Designing a Minibinder Against a Bacterial mRNA Interferase

The target is an mRNA interferase from bacteria, and the binder is a 64-residue minibinder.

Target sequence: MERGEIWYAVWPADPGKKERPVLIVSNAYRNRAKNLLDVVVVKLTGLHRTDNNVKPVNANEDVVIKLKKDTIIRCGSLYTIEKAMLKSNKGRLSNTVMKDVDEKLRNVLSL

Starting binder sequence: GFEEEVERFIRAAAKNSPSDALYLRILWEAIKKAKDPETKREGRQQLEAFMRILEEQARRRASQ

Here is the predicted structure of the unmutated complex.
Amino acid sequence: MERGEIWYAVWPADPGKKERPVLIVSNAYRNRAKNLLDVVVVKLTGLHRTDNNVKPVNANEDVVIKLKKDTIIRCGSLYTIEKAMLKSNKGRLSNTVMKDVDEKLRNVLSL
Amino acid sequence: GFEEEVERFIRAAAKNSPSDALYLRILWEAIKKAKDPETKREGRQQLEAFMRILEEQARRRASQ
């Protein structure tokens, strides 16, 4: 598992154990270290509501991308998750997209 | 008019943030396609709020 990969993950406290999309944002050392059981992720959500209206996007914290569907990367929704909860790899974002994600993360964390 | 302003923001955003340009495009096309006037108004308010944030970001970059 690598920084910039999209995974579907199961949250331990989530009822129904629904898989949810997340983006790995932790560095290579943490991701690869066998003695570190967790990675840092941000949540993904669809851009469109069930009524097909467009969800609000925060220019300071969010990145919008086009995958199979229009998607919001919520960089303000930052979580530590066990590596074991990452169930399936759905691809890797381009370096261009990850540059945008980096900027939003720096803003969210005041770095 | 307003459409020209939106298109200007999209072109400017594309230089710095393909994400912002993509969202602006998607939201603007959704506003134009919407049949319900309340939906168009809400969408325009959302678009204007986003553009204000982009202006604030641009001002911060210019002052660095």
């Amino acid at each position: 598992m690598e920084r910039g990969e999209i995974w579907y993950a199961v949250w331990p406290a989530d009822p129904g154990k629904k898989e949810r999309p997340v983006l790995i944002v932790s560095n290579a050392y943490r991701n690869r270290a066998k003695n570190l059981l967790d990675v840092v992720v941000v949540k993904l959500t669809g851009l469109h509501r069930t009524d097909n209206n467009v969800k609000p996007v925060n220019a300071n914290e969010d990145v919008v991308i086009k995958l199979k569907k229009d998607t919001i990367i919520r960089c303000g929704s930052l979580y530590t998750i066990e590596k074991a909860m990452l169930k399936s790899n759905k691809g890797r974002l381009s370096n261009t997209v990850m540059k945008d994600v980096d900027e939003k993360l720096r803003n969210v964390l005041s770095l | 008019g307003f459409e020209e302003e939106v298109e200007r923001f999209i072109r400017a955003a594309a230089k710095n943030s393909p994400s912002d340009a993509l969202y602006l495009r998607i939201l603007w096309e959704a506003i134009k396609k919407a049949k319900d006037p309340e939906t168009k108004r809400e969408g325009r308010q959302q678009l204007e709020a986003f553009m204000r944030i982009l202006e604030e970001q641009a001002r911060r970059r210019a002052s660095q």

Every structure here, and every verdict on binding, is computed by a model rather than measured at the bench.

Variant 1. The parent is the starting design, and the replacement is A30→V, in the binder's helix 2. Would the binder bind better or worse after A30→V?

Result: Neither; binding is predicted to be similar, and the parent stays as it is. A30 only grazes the target's V54. V30 is slightly larger and reaches N52 and N53 as well, but all three contacts remain light. A little extra greasy surface at the rim probably adds too little to matter.

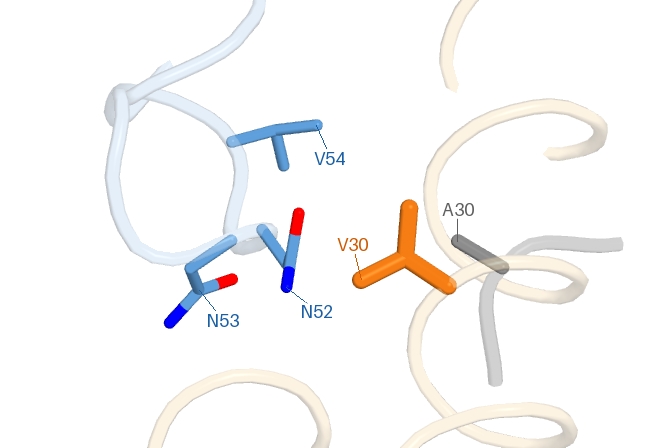
Close-up of A30→V near target residues N52, N53 and V54, with the old side chain in gray, the new one in orange and the target's residues in blue. Here and below, any dashes link polar atoms that lie close in one sampled model; the discussion ignores those that don't recur across predictions.

Variant 2. Two replacements arrive together in helix 3 of the binder: F50→Y and I53→V. Are F50→Y and I53→V deleterious to binding of the target?

Result: No; the pair is predicted to be advantageous, and this variant becomes the new parent. The contacts hardly explain why. Y50 lies against the target's V57 and A59 just as F50 did, and V53 keeps I53's contact with A59. Elsewhere, the binder's S19 loses its contact with V63. Tyrosine keeps the aromatic ring and valine stays greasy, which may be why both are tolerated, but the gain can't be assigned to either one.

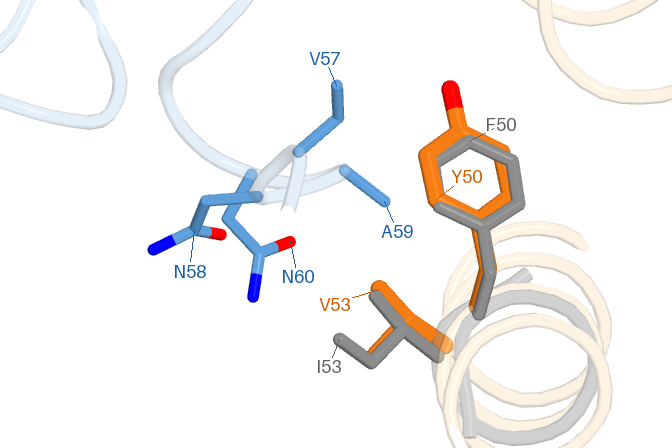
Close-up of F50→Y and I53→V beside target residues V57, N58, A59 and N60.

Variant 3. The parent now carries Y50 and V53. The next replacements are Y23→I in helix 2 and Q46→Y in helix 3. Could you be kind and say whether after both the binder attaches to the target better than before?

Result: No, it attaches far less well, according to the prediction, so the parent is kept. The contacts don't show why. I23 still touches L47, V57 and V64, as Y23 did. Y46 hydrogen-bonds to the backbone of K55, as Q46 did, and to that of V57 too. The binder's S19 even regains V63, and its D20 forms a salt bridge with K104. One possible factor is that isoleucine lacks tyrosine's aromatic ring, but the two replacements can't be separated here.

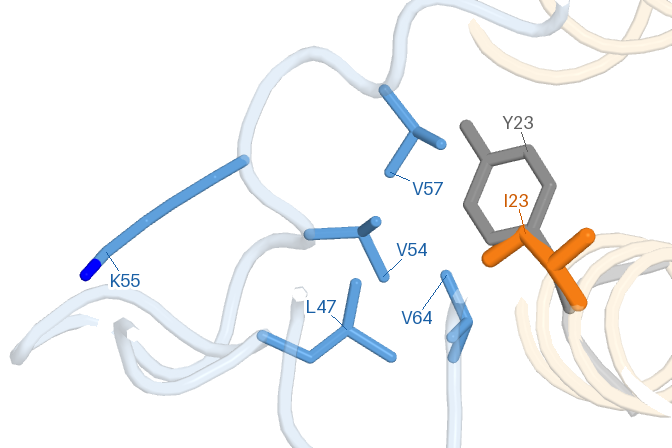
Close-up of Y23→I, with target residues L47, V54, K55, V57 and V64.

Variant 4. Position 23 is changed again, this time alone: Y23→D. Does Y23→D leave binding intact?

Result: No, it is predicted to impair binding severely, and the parent stands. Y23 sits against three greasy target residues, L47, V57 and V64. The model can't place D23 with any confidence. The likely reason is chemical mismatch: aspartate is small and negatively charged, so it can neither fill the space of a large aromatic ring nor sit comfortably among greasy neighbors.

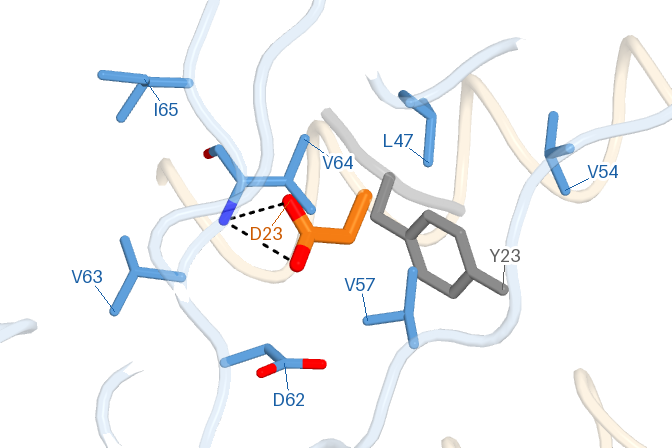
Close-up of Y23→D, with target residues L47, V54, V57, D62, V63, V64 and I65.

Variant 5. The replacement is Q46→F, in the middle of the binder's helix 3. Would the binder bind better or worse after Q46→F?

Result: Worse, apparently, and by a wide margin in the prediction; the parent is unchanged. Q46 hydrogen-bonds to the backbone of the target's K55. F46 has no such bond and rests on P56 instead. D20 gains a salt bridge with K104, while L27 loses its contact with V54. A plausible reading is that this spot suits a polar side chain, and phenylalanine's side chain can't form ordinary hydrogen bonds.

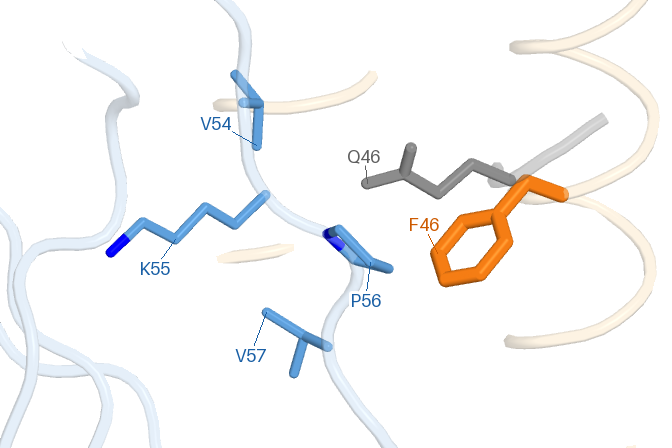
Close-up of Q46→F, with target residues V54, K55, P56 and V57.

Variant 6. Now Q57→R, toward the end of helix 3. Is Q57→R deleterious to binding of the target?

Result: No, it is predicted to be neutral, and the parent stays. Q57 hydrogen-bonds to the target's N60. R57 gives that up and sits near K104, another positive charge, which should be mildly unfavorable. Q46 also loses its bond to the backbone of K55. Since the prediction barely moves, neither bond seems decisive by itself, and the loss at Q46 may not fully explain what happened with Q46→F.

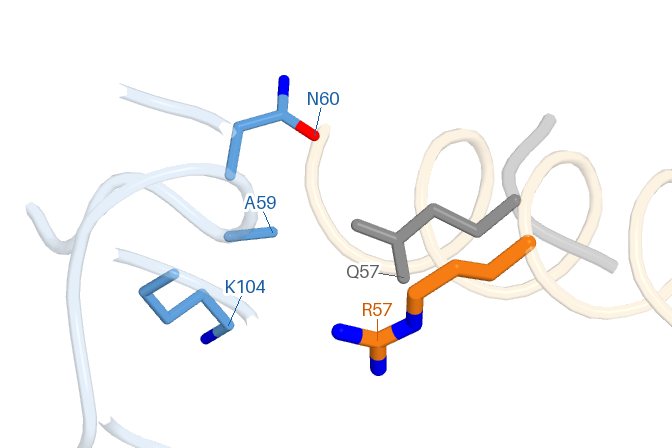
Close-up of Q57→R, with target residues A59, N60 and K104.

Variant 7. In helix 2, the replacement is L22→N. Could you be kind and say whether after L22→N the binder attaches to the target better than before?

Result: No, it is predicted to attach far less well, so the parent remains. L22 lies along V64, I65 and the side chain of K66 on the target. N22 makes no lasting contact with any of them, and nearby S19 loses its hydrogen bond to the backbone of V64. Asparagine is close to leucine in size but polar, so it probably can't replace the greasy contact this strand offers.

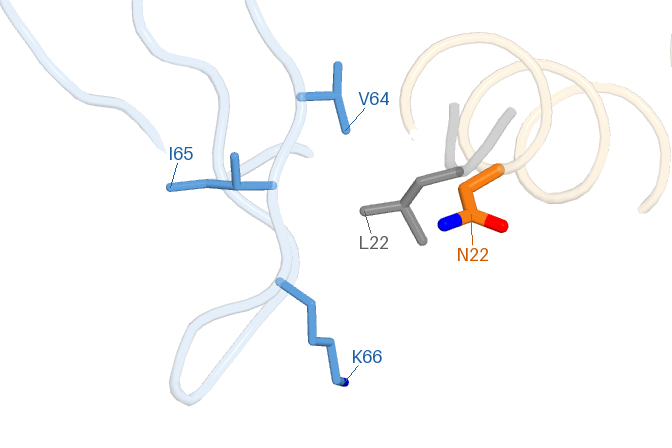
Close-up of L22→N, with target residues V64, I65 and K66.

Variant 8. Two replacements come together: D20→F in helix 2 and V53→L in helix 3. Do they leave binding intact?

Result: No, binding is predicted to be much impaired, and the parent is kept. D20 lightly touches the target's K104, while V53 rests on A59. Neither F20 nor L53 is placed confidently, so the new contacts can't be read. Swapping D20 for phenylalanine removes a negative charge near a positive lysine, which may hurt. Leucine is also bulkier than valine, and the pair doesn't show which change matters more.

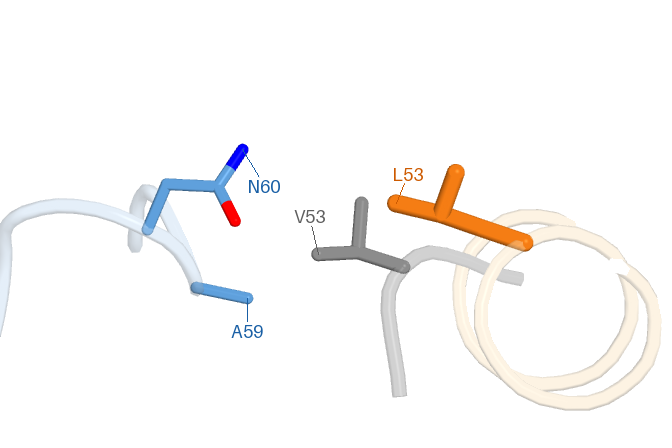
Close-up of V53→L, with target residues A59 and N60.

Variant 9. Both replacements are in helix 2: P18→D at its start and L27→Y further along. Would the binder bind better or worse after P18→D and L27→Y?

Result: Worse, by the prediction, and much worse; the parent stays. D18 grazes T96 and D100 just as P18 did, and Y27 still leans on V54 as L27 did. S19 picks up V63, while Q46 loses its bond to the backbone of K55. These contacts don't account for so large a drop. Tyrosine is bulkier than leucine and brings a hydroxyl, which might fit poorly beside V54, but the pair leaves that open.

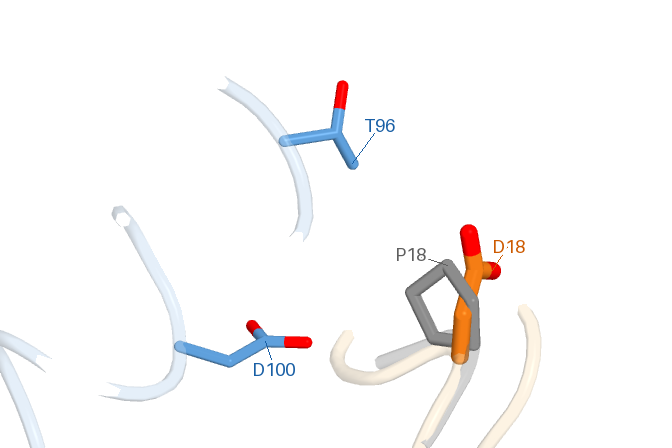
Close-up of P18→D, with target residues T96 and D100.

Variant 10. Position 23 returns, with company: Y23→K and A30→R, both in helix 2. Are Y23→K and A30→R deleterious to binding of the target?

Result: Yes, strongly deleterious in the prediction, and the parent is kept. Y23's contacts with L47, V57 and V64 have no dependable replacement, because K23 can't be placed with confidence. Nor can R30, where A30 had only grazed V54. Lysine puts a positive charge where the target is greasy, a likely problem, though arginine at position 30 may share the blame.

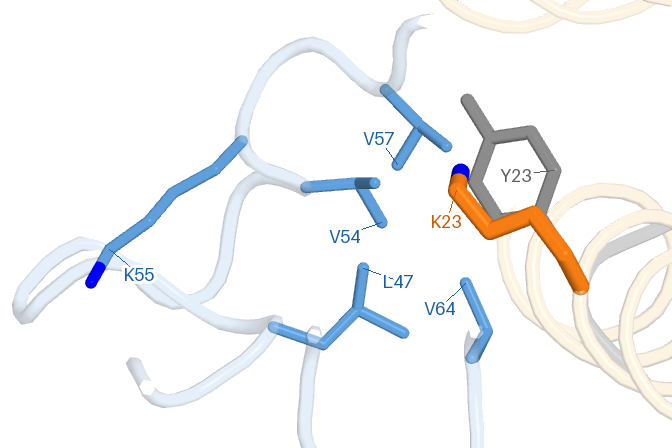
Close-up of Y23→K, with target residues L47, V54, K55, V57 and V64.

Variant 11. This time it is Y23→M in helix 2 together with T39→V in helix 3. Could you be kind and say whether after both the binder attaches to the target better than before?

Result: No, it is predicted to attach less well, and the parent doesn't change. M23 keeps all three of Y23's contacts, with L47, V57 and V64, and V39 grazes N53 as T39 did. S19 even gains contacts with V63 and D100, plus a hydrogen bond from its own backbone to D100. So the contact list doesn't explain the loss. Methionine is greasy but not aromatic, which may be what counts at position 23, with T39→V not yet ruled out.

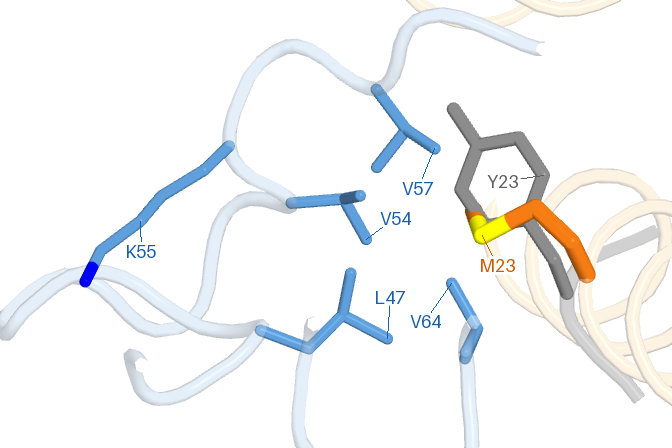
Close-up of Y23→M, with target residues L47, V54, K55, V57 and V64.

Variant 12. The replacement is G43→H, in helix 3. Does G43→H leave binding intact?

Result: Yes, and it is predicted to improve it; this variant becomes the new parent, now with H43, Y50 and V53. G43 has no side chain to offer and makes no lasting contact. H43 rests on the target's N53 and V54 and hydrogen-bonds to the backbone of V54. Q46 shifts its own bond from the backbone of K55 to that of V54 and touches P56, and S19 regains V63. Histidine, both aromatic and polar, probably helps by filling an unused spot.

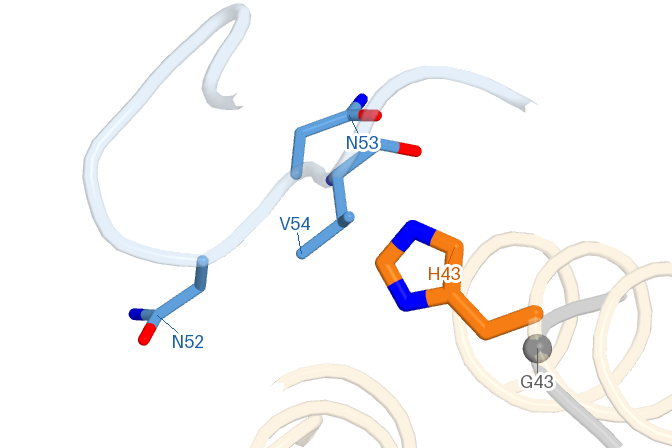
Close-up of G43→H, with target residues N52, N53 and V54.

Variant 13. On this new parent, T39→V is tried alone in helix 3. Would the binder bind better or worse after T39→V?

Result: Neither, it should be similar, so the parent stays. T39 grazes the target's N52, while V39 settles against N53. Valine is about threonine's size but lacks the hydroxyl, and a greasy side chain probably gains little from a polar asparagine. This also hints that Y23→M caused most of the earlier loss in variant 11, although the parent was different then.

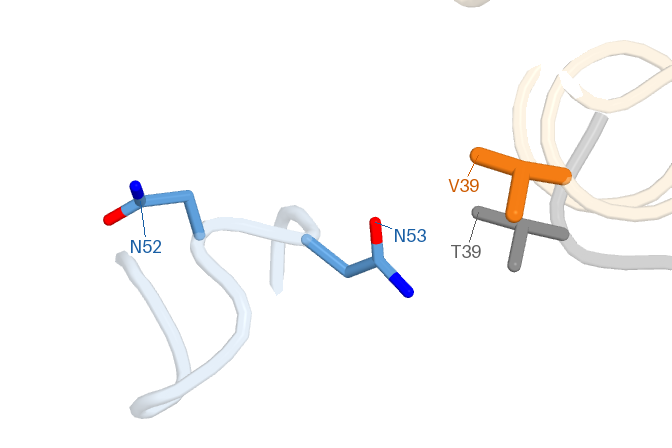
Close-up of T39→V, with target residues N52 and N53.

Variant 14. The same position gets a larger side chain: T39→L. Is T39→L deleterious to binding of the target?

Result: No, it is predicted to be neutral, and the parent is unchanged. L39 rests on N53, much as V39 did, where T39 only grazed N52. Extra greasy bulk seems to buy nothing here, plausibly because the neighboring asparagines are polar.

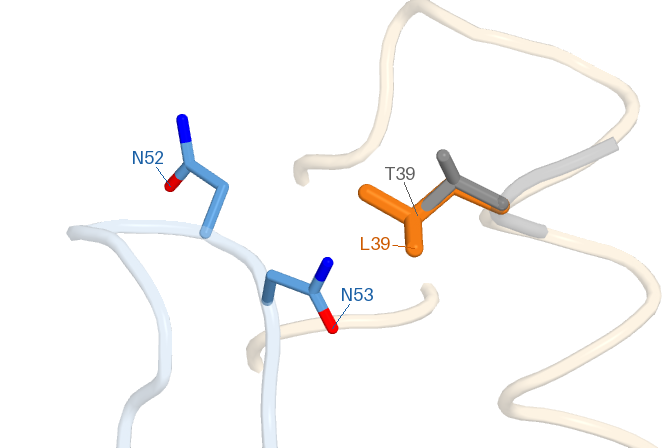
Close-up of T39→L, with target residues N52 and N53.

Variant 15. Two helix 3 replacements seen before are now combined: T39→V and Q57→R. Could you be kind and say whether after both the binder attaches to the target better than before?

Result: No, about as before, the model suggests, and the parent is kept. V39 grazes N53 where T39 grazed N52. Q57 bonds to the backbone of A59 and to N60; R57 keeps the first bond, loses the second and again sits near the positive K104. The kept bond may offset some of that repulsion.

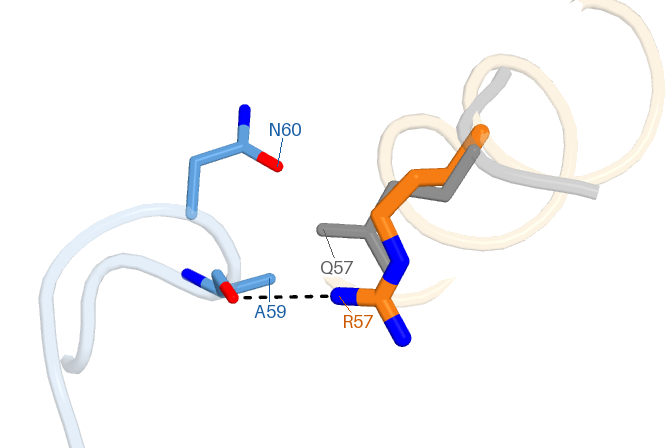
Close-up of Q57→R, with target residues A59 and N60.

Variant 16. Finally for helix 2, P18→D is tried without a partner. Does P18→D leave binding intact?

Result: Yes, essentially untouched in the prediction, and the parent stays. P18 only grazes the target's D100, and D18 makes no lasting contact at all, so there was little to lose. In variant 9 the same replacement came with L27→Y and a large drop. This result points toward L27→Y as the cause, though the parent has changed since.

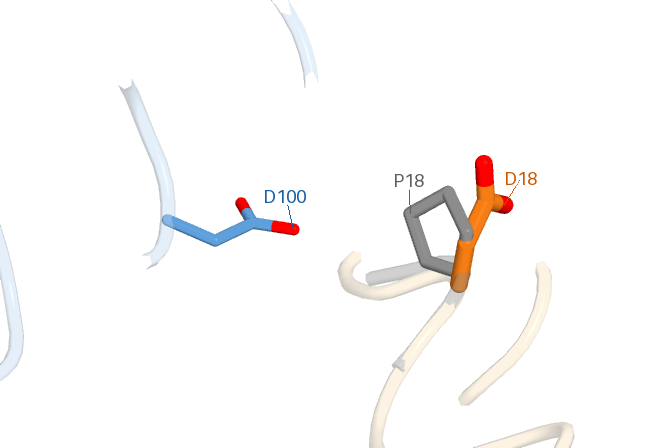
Close-up of P18→D, with target residue D100.

The best design overall is therefore variant 12, which carries F50→Y, I53→V and G43→H. It is predicted to bind far better than the starting design.

Final binder sequence: GFEEEVERFIRAAAKNSPSDALYLRILWEAIKKAKDPETKREHRQQLEAYMRVLEEQARRRASQ

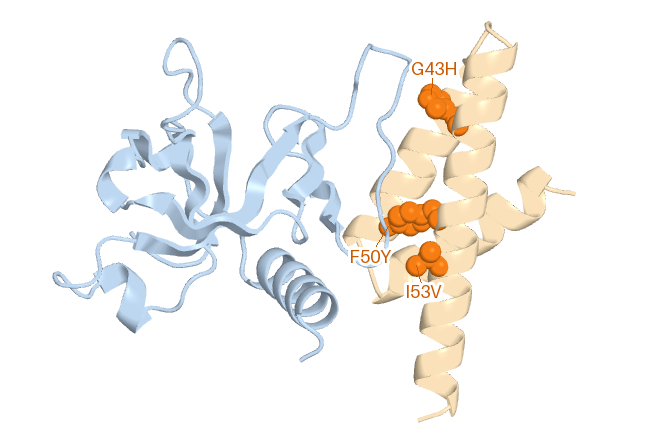
The whole final complex, with the target in pale blue, the binder in pale orange and the side chains that differ from the start as orange spheres.

What this target wants from a binder

The predictions favor a greasy face on helix 2. L22 lies along V64 and I65, and asparagine there is costly. Position 23, against L47, V57 and V64, favors tyrosine: aspartate alone fails badly, and lysine, isoleucine and methionine all lose ground, though each came with a partner. Keep leucine at 27, beside V54; tyrosine there was tried only alongside P18→D. I26, against L47 and D70, was never varied, nor was S19, which bonds to the backbone of V64.

On helix 3, the predictions favor side chains that combine ring or greasy surface with some polarity. H43 meets N53 and V54, and is the one gain traced to a single replacement. Q46 suits its place near V54 and P56, and phenylalanine does not. Y50 and V53, over V57 and A59, improved the design as a pair, so their separate worth is unknown.

Positions 18, 39 and 57 tolerate the changes tried, as 30 does valine, so they are poor places to look for large gains. Above all, avoid charge at 23 and polar replacements at 22.